# Reading the interface of an FlbD minibinder

The starting design is a 94-residue minibinder that sets three strands and a loop against the flagellar protein FlbD. All structures and binding effects described here are computed predictions, and none has been measured.

Target sequence: MIVVTRLNGPQFAVNPDLLQRIESAPDTILTLIDGTKYIVEESVDEVIVLIQAYRAQVIAQAQQLQAQDAVRRLEPVHDAASDERAAPLAPPVQLHPRRV

Starting binder: DSIFVDQLGPDTAYVIVEFRDPDDHSAPPDFNYFNALRTSRGEEVPATVKGSNPRLLSASRDTAIAELTDRRSGRRRTVEATFDGDRIRARFLN

A model of the two together, with the target as the first chain:
């Protein structure tokens, strides 16, 4: 979701996957895949930056979670007070080898 | 040509005209728009926004008539915007 501002209006969140076109005329017009249009205060370039920042932040958060998970696996849990909790038999193994 | 409405509330909307080149269907469309406003006193005046320059032809409590020009071709379309309850309707007059 990205947050944009209706021209002279309130902010709203839009799913960038639903945007079909972003046009300058010269104010920015968003066209959704269902044909709905909104005029927004952000420029075309600003909307593109918002989309890029959103997607970059999602990736960065996913990488941070993977790094935290890798650190937890490297901790000497089994050497100290490991496993008094009901541990899952296996973490999702697809996530272990992932790194940035 | 097509008309779209971006309604902000019961008393305000943008009326958007999409101008298409009748001789070249692959050409990108051009747009112009005006702000239709309704007041309890019938003082409706379209606002000029950045890059928009509508010509107001008539205004009343619930109805505004404006001429919008395609900036690319100079073609003009006349649009009537009417507030009906909480909704706005718009149509071409020419």
């Amino acid at each position: 979701m990205i947050v944009v501002t209706r021209l002279n209006g309130p902010q709203f969140a839009v799913n960038p996957d639903l945007l079909q076109r972003i046009e300058s005329a010269p104010d920015t017009i968003l066209t959704l895949i269902d044909g709905t249009k909104y005029i927004v205060e952000e420029s075309v370039d600003e909307v593109i930056v918002l989309i890029q920042a959103y997607r970059a932040q999602v990736i960065a958060q996913a990488q941070q979670l993977q790094a935290q998970d890798a650190v937890r696996r490297l901790e000497p849990v089994h050497d100290a007070a490991s496993d008094e909790r009901a541990a899952p038999l296996a973490p999702p193994v697809q996530l272990h080898p992932r790194r940035v | 040509d097509s008309i779209f409405v971006d309604q902000l509330g019961p008393d305000t909307a943008y009326v958007i005209v999409e101008f298409r080149d009748p001789d070249d269907h692959s050409a990108p469309p051009d747009f112009n728009y005006f702000n239709a406003l309704r007041t309890s006193r019938g003082e409706e005046v379209p606002a000029t926004v950045k890059g928009s320059n509508p010509r107001l032809l008539s205004a009343s409590r619930d109805t505004a008539i404006a001429e919008l020009t395609d900036r690319r071709s100079g073609r003009r379309r006349t649009v009537e915007a009417t507030f009906d309850g909480d909704r706005i309707r718009a149509r071409f007059l020419n």

On the binder's first strand, Phe4 lies against target Lys37, Asp6 forms a salt bridge with target Arg6, and Leu8 rests on that same arginine. On the second, Tyr14 hydrogen-bonds to target Asn8 and the Leu7 backbone, Ile16 meets target Ile39, and Glu18 pairs with target Lys37. On the third, Phe31 covers target Glu23, Ala25 and Ile29, while Tyr33 reaches target Asp27 and Ile39.

Every substitution is in the binder. Each mutant is built from and compared with the baseline, the best design so far.

## Side chains across the three strands

What happens with p.Tyr33Ala, on the third strand?

Result: The modelled interaction gets weaker. Tyrosine hydrogen-bonds to target Asp27 and lies against target Ile39, and a methyl group probably replaces neither role. The mutant cannot be placed reliably on the target.

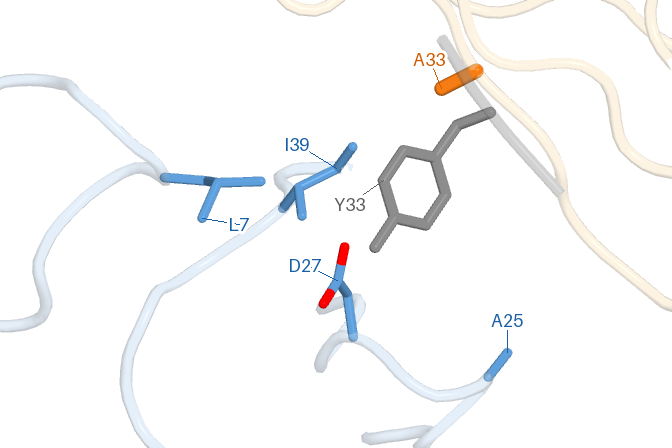
The p.Tyr33Ala site, with the old side chain gray, the new one orange, and target Leu7, Ala25, Asp27 and Ile39 blue. Dashes in these pictures mark polar contacts in a single prediction; a bond that most other predictions lack is treated as absent in the text.

How does p.Asp6Glu fare together with p.Tyr14Val?

Result: The pair is predicted to be deleterious. Glutamate keeps the charge facing target Arg6 but extends it, while valine lacks the hydroxyl directed at target Leu7 and Asn8. No dependable complex emerges, and either change could be responsible.

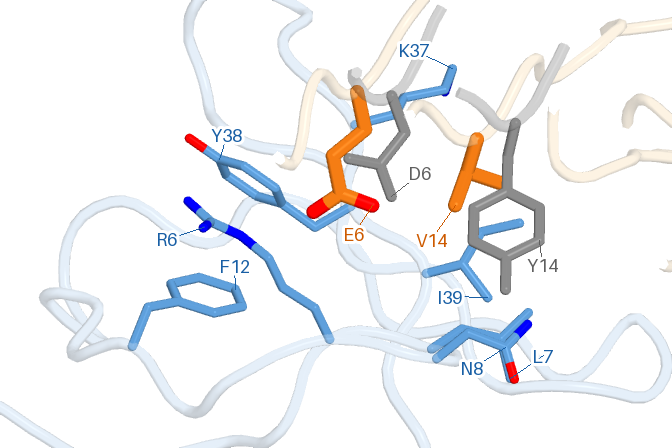
The p.Asp6Glu and p.Tyr14Val sites beside target Arg6, Leu7, Asn8, Tyr38 and Ile39.

What does p.Tyr14Phe do?

Result: It is predicted to weaken binding. Only the hydroxyl is removed, which suggests that a polar group suits this spot beside target Asn8, although the mutant's own contacts are uncertain.

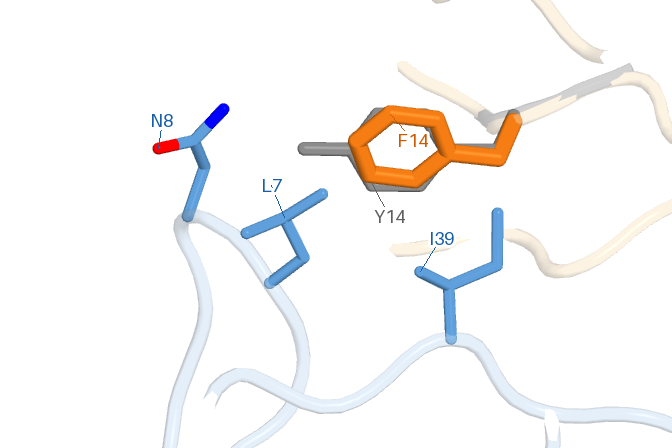
A view of p.Tyr14Phe with target Leu7, Asn8 and Ile39.

What follows from p.Phe4Asp, on the first strand?

Result: The substitution is predicted to be damaging. An acid might seem a natural partner for target Lys37, but lysine also has a long hydrocarbon stem, which the ring may cover better. The new binding geometry is unresolved.

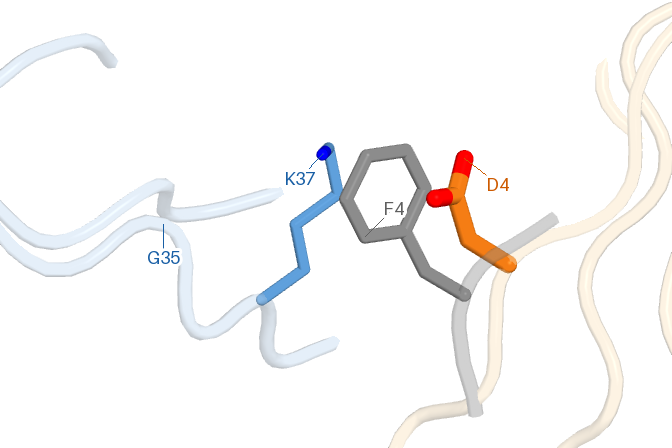
The p.Phe4Asp site near target Gly35 and Lys37.

## The strands and the neighboring loop

What if p.Tyr33Gln accompanies the loop substitution p.Lys50Tyr?

Result: Predicted binding weakens, and no trustworthy placement is found. Lys50 only grazes target Asp27, so losing the Tyr33 ring is a plausible cause, though this pair does not isolate it.

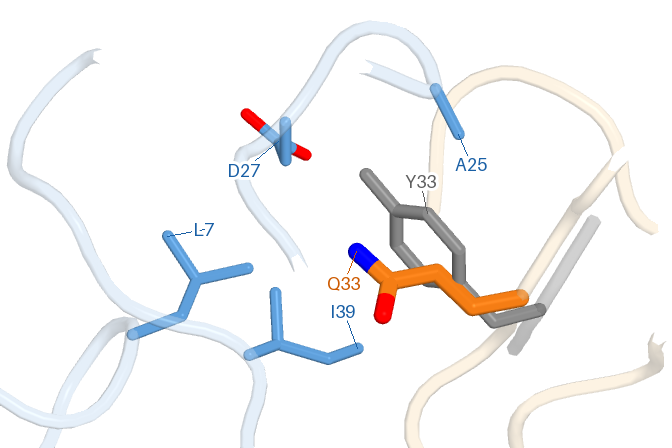
The p.Tyr33Gln site, with the mutant laid onto the earlier pose, near target Ala25, Asp27 and Ile39.

How do p.Leu8Tyr and p.Val49Gly perform together?

Result: They are predicted to be beneficial, and both enter the baseline. Leucine reaches only target Arg6, whereas tyrosine also spreads over target Gly9 and Pro10, a surface that plausibly suits a flat ring. Gly49 makes little contact, but its neighbor Lys50 gains a backbone hydrogen bond to target Asp27. Binder Gln7 loses its hydrogen bond to target Arg6, as does Tyr14 to the target Leu7 backbone. Neither substitution can take sole credit.

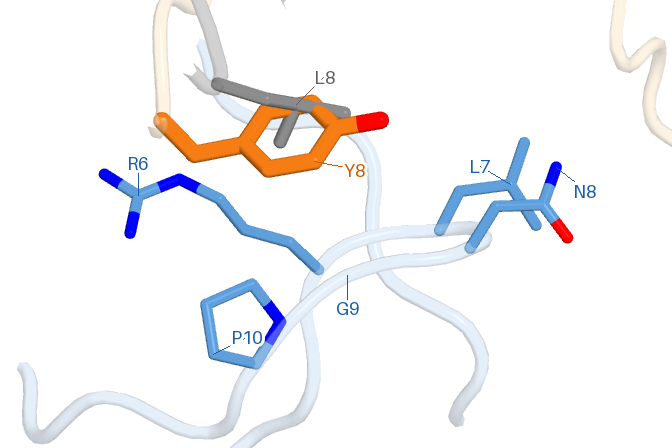
A view of p.Leu8Tyr along target Arg6 through Pro10.

What is the effect of p.Asp6Leu with p.Phe31His?

Result: The pair is predicted to be neutral, so the baseline stays. Leu6 gives up the salt bridge and lies along target Lys37, Tyr38 and Ile39. His31 leaves target Glu23 and Ala25 but hydrogen-bonds to target Lys37. Gains and losses may cancel.

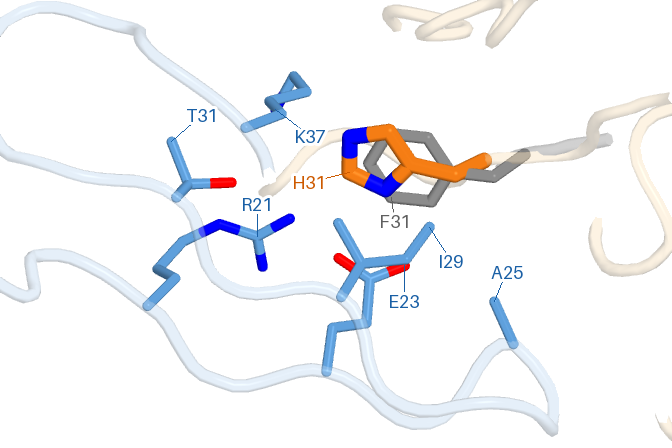
The p.Phe31His site among target Glu23, Ala25, Ile29 and Lys37.

What comes of combining p.Phe4Val and p.Ile16Val?

Result: The modelled interaction weakens, with no reliable bound arrangement. Both side chains remain hydrophobic but shrink, so they may fall short of target Lys37 and Ile39, respectively.

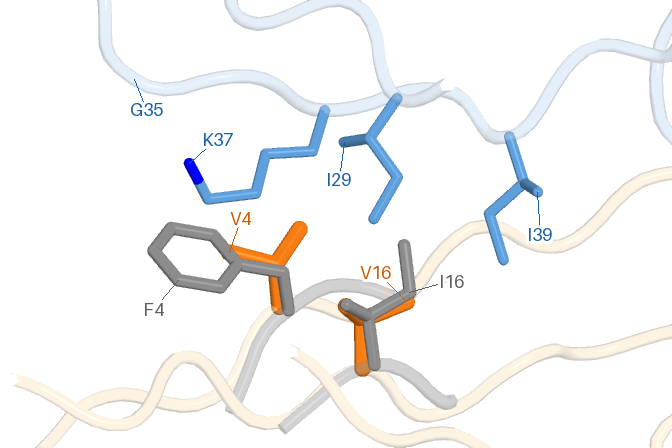
The p.Phe4Val and p.Ile16Val sites with target Ile29, Gly35, Lys37 and Ile39.

## The patch around target Ile29

How does p.Phe31Trp behave alongside p.Lys50Arg?

Result: This combination is predicted to be damaging. Tryptophan may crowd the patch where Phe31 meets target Glu23, Ala25, Ile29 and Lys37, or arginine may disturb the loop's fit at target Pro26 and Asp27. The model is too uncertain to distinguish these possibilities.

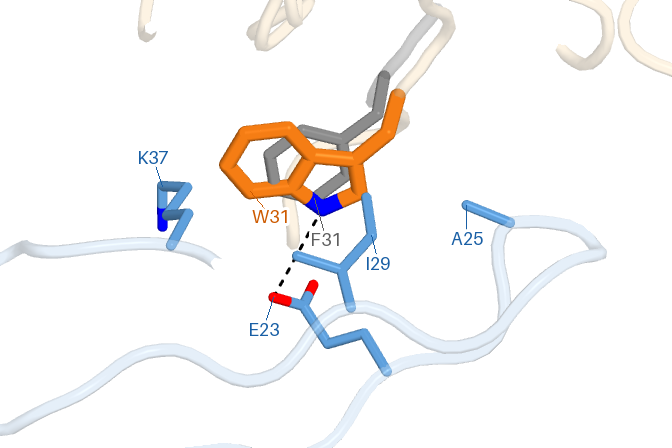
A view of p.Phe31Trp with target Glu23, Ala25, Ile29 and Lys37.

And p.Phe31Arg by itself?

Result: It is predicted to weaken binding greatly, and its placement is unreliable. Although target Glu23 is close, a flexible cation probably replaces the ring poorly over nonpolar target Ile29 and beside positive target Lys37.

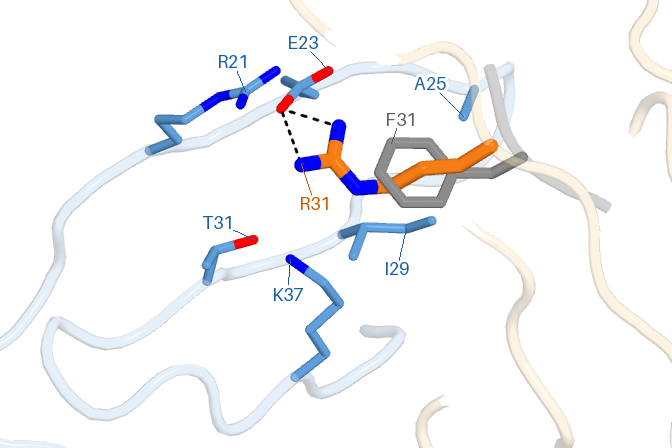
The p.Phe31Arg site near target Arg21, Glu23, Ile29 and Lys37.

## The surface around target Arg6 and Ile39

What does p.Tyr14Asn do on the second strand?

Result: The modelled interaction gets stronger, and Asn14 joins the baseline. It keeps contact with target Ile39 but loses target Leu7 and Asn8. Meanwhile, binder Ile16 gains target Lys37 and Tyr38, and Asp6 settles against target Arg6 while losing its hydrogen bond to the target Ile39 backbone. A smaller, still polar residue may let its neighbors seat better.

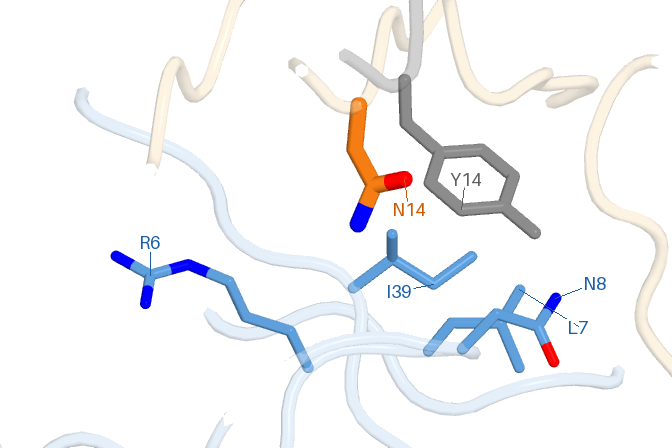
The p.Tyr14Asn site with target Arg6, Leu7, Asn8 and Ile39.

How does p.Asp6Ser compare?

Result: It is predicted to be strongly deleterious. Serine hydrogen-bonds to the target Lys37 backbone but gives up the salt bridge to target Arg6 and contact with target Tyr38. Binder Ile16 also loses that tyrosine. A neutral hydrogen bond appears to be a poor exchange for the charge pair.

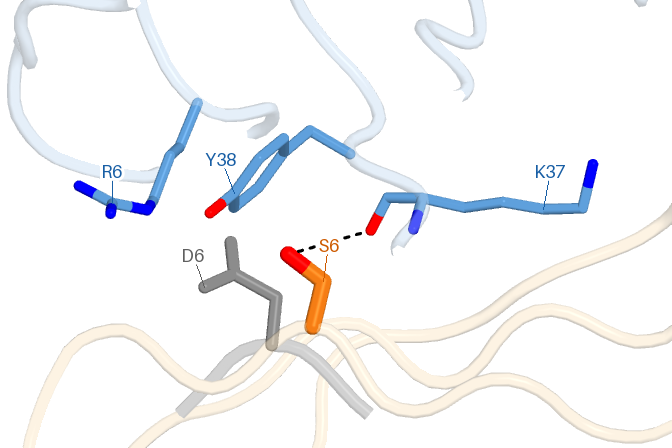
A view of p.Asp6Ser with target Arg6, Lys37 and Tyr38.

What happens when p.Tyr8Gln is paired with p.Ile16Trp?

Result: Predicted binding is far weaker, and no convincing complex forms. Glutamine removes the ring over target Gly9 and Pro10, while tryptophan may be too bulky against target Lys37 through Ile39. Their separate effects are unknown.

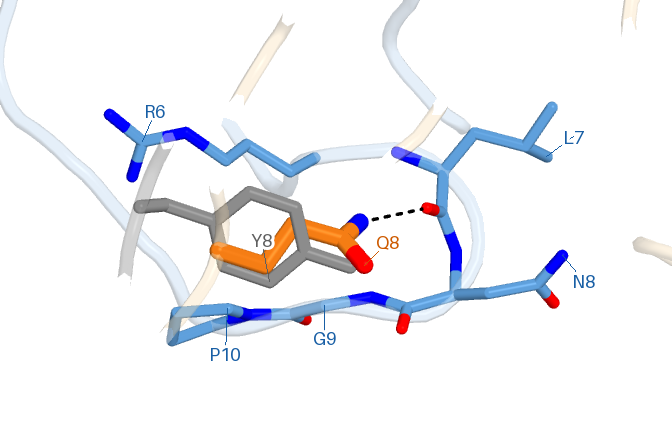
The p.Tyr8Gln site along target Arg6 through Pro10.

## The aromatic contacts and the binder's loops

What about p.Tyr8His with p.Phe31Tyr?

Result: The pair is predicted to be tolerated, with no clear change, and is not carried forward. His8 retains target Arg6, Gly9 and Pro10, while Tyr31 adds hydrogen bonds to target Glu23 and Lys37. A gain at one site could mask a loss at the other.

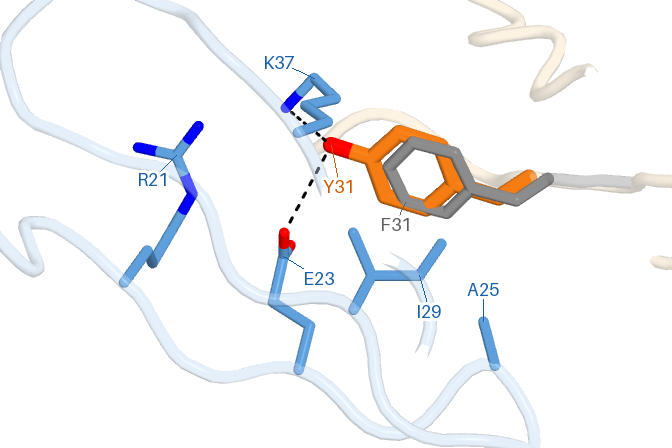
The p.Phe31Tyr site with target Arg21, Glu23, Ile29 and Lys37.

How do p.Phe4Leu and p.Tyr8Phe fare?

Result: Together they are predicted to weaken binding. Leu4 still meets target Lys37, and Phe8 keeps tyrosine's partners while adding target Asn8, so the contacts do not explain the decline.

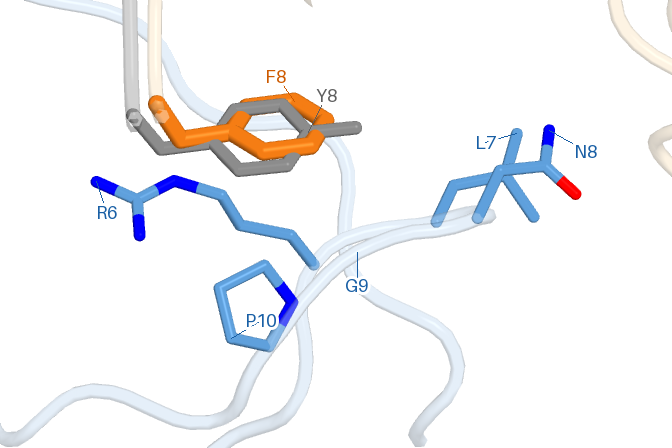
A view of p.Tyr8Phe beside target Arg6, Asn8, Gly9 and Pro10.

What if p.Phe31Tyr comes with p.Thr48Ile?

Result: This mutant is predicted to be advantageous and becomes the baseline. Tyr31 preserves the ring's packing and hydrogen-bonds to target Glu23 and Lys37, fitting a hydroxyl's ability to both donate and accept. Thr48 only brushes target Leu7 and Asn8, and Ile48 has no consistent partner. Binder Tyr8 gains a hydrogen bond to the target Asn8 backbone. Neither substitution is tested alone, so the gain belongs to the pair.

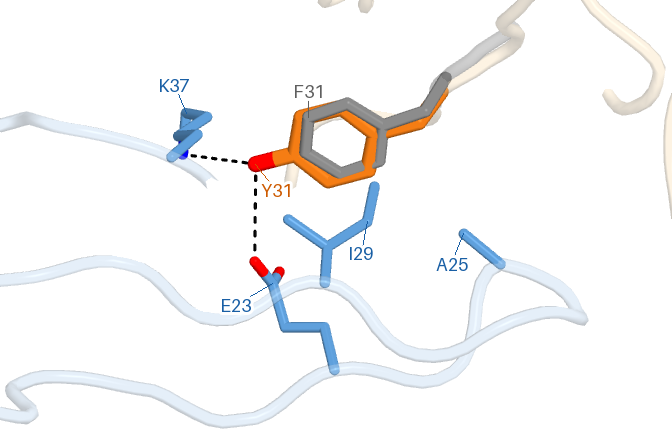
A view of p.Phe31Tyr among target Glu23, Ala25, Ile29 and Lys37.

What is the effect of p.Glu43Val, in a loop?

Result: It is predicted to strengthen binding and is kept. Neither side chain steadily touches the target, so the effect is presumably indirect. Binder Ile48 now rests on target Leu7 and Asn8, and Lys50 on target Pro26, while Tyr8 and Asn14 lose hydrogen bonds to the target backbone. The loop may have shifted into a better fit.

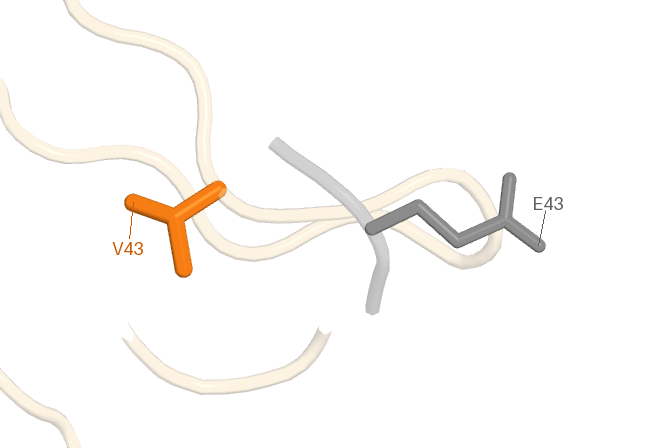
The p.Glu43Val site, with the old binder laid onto the new pose and no target residue close enough to draw.

## The first and third strands

What follows from p.Tyr8Glu with p.Tyr31Leu?

Result: The modelled interaction becomes much weaker. Glu8 touches target Arg6 without forming a salt bridge and loses target Gly9 and Pro10. Leu31 retains some packing but loses the hydrogen bonds to target Glu23 and Lys37. Either missing tyrosine could contribute.

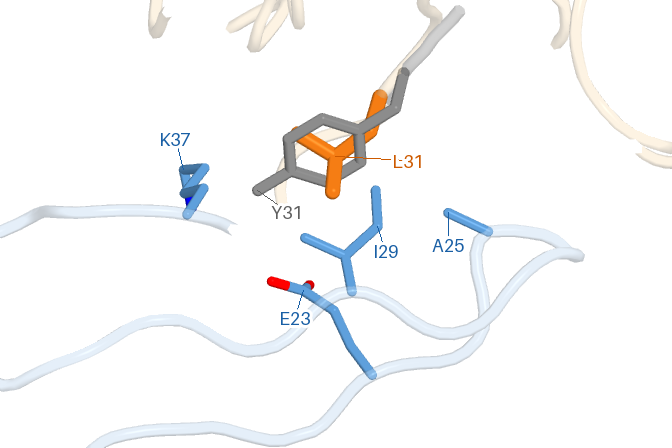
The p.Tyr31Leu site with target Glu23, Ala25, Ile29 and Lys37.

What does p.Asp6Leu do alone?

Result: It is predicted to be severely damaging. Leucine lies against target Lys37 and Tyr38 but abandons target Arg6. Binder Asn14 and Ile16 also lose target Ile39 and Tyr38, respectively. The same substitution is predicted to be neutral alongside His31 on an earlier baseline, so its cost appears to depend on context.

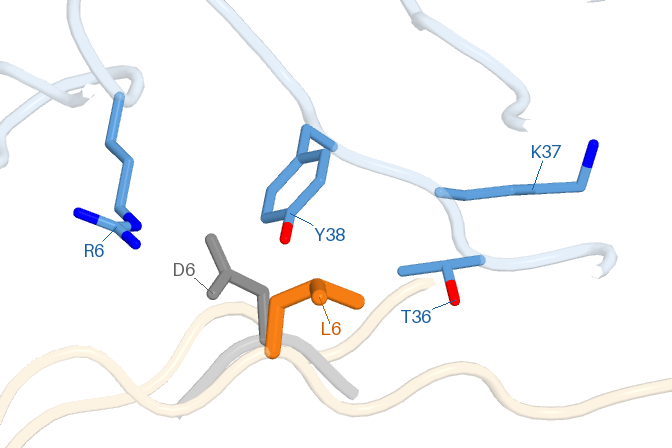
A view of p.Asp6Leu with target Arg6, Thr36, Lys37 and Tyr38.

## The whole interface

The best design of the series carries p.Leu8Tyr, p.Tyr14Asn, p.Phe31Tyr, p.Glu43Val, p.Thr48Ile and p.Val49Gly. Its interface is modelled with confidence, and its predicted binding is far stronger than that of the starting design.

Final binder: DSIFVDQYGPDTANVIVEFRDPDDHSAPPDYNYFNALRTSRGVEVPAIGKGSNPRLLSASRDTAIAELTDRRSGRRRTVEATFDGDRIRARFLN

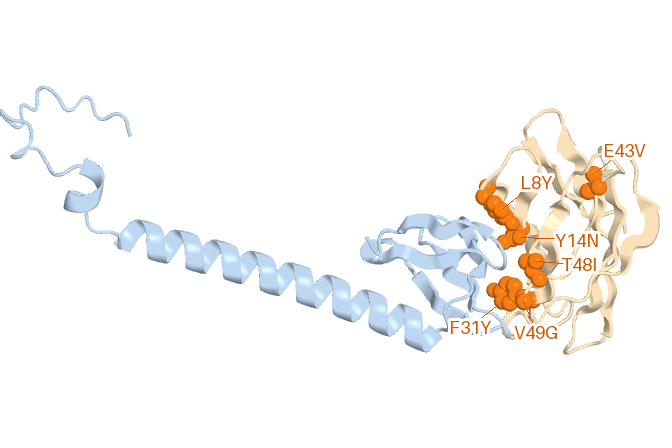
The whole final complex, with the target pale blue, the binder pale orange and side chains that differ from the start as orange spheres.

The predictions favor a binder face rich in aromatic rings: Phe4 against target Lys37, Tyr8 over target Arg6, Gly9 and Pro10, Tyr31 between target Glu23 and Lys37, and Tyr33 at target Asp27 and Ile39. They also favor acidic Asp6 opposite target Arg6, with small polar Asn14 and medium-sized hydrophobic Ile16 against target Ile39. Binder Glu18 pairs with target Lys37, though no mutant tests it.

In the loops, the favored combination is Val43, Ile48 and Gly49, with Ile48 meeting target Leu7 and Asn8 and the backbone of binder Lys50 and Gly51 bonding to target Asp27. The predictions argue against removing the rings, placing an acid at binder position 4 or arginine at 31, and giving up the charge at 6. Tryptophan at 16 or 31 also looks unfavorable, although that evidence comes only from paired substitutions.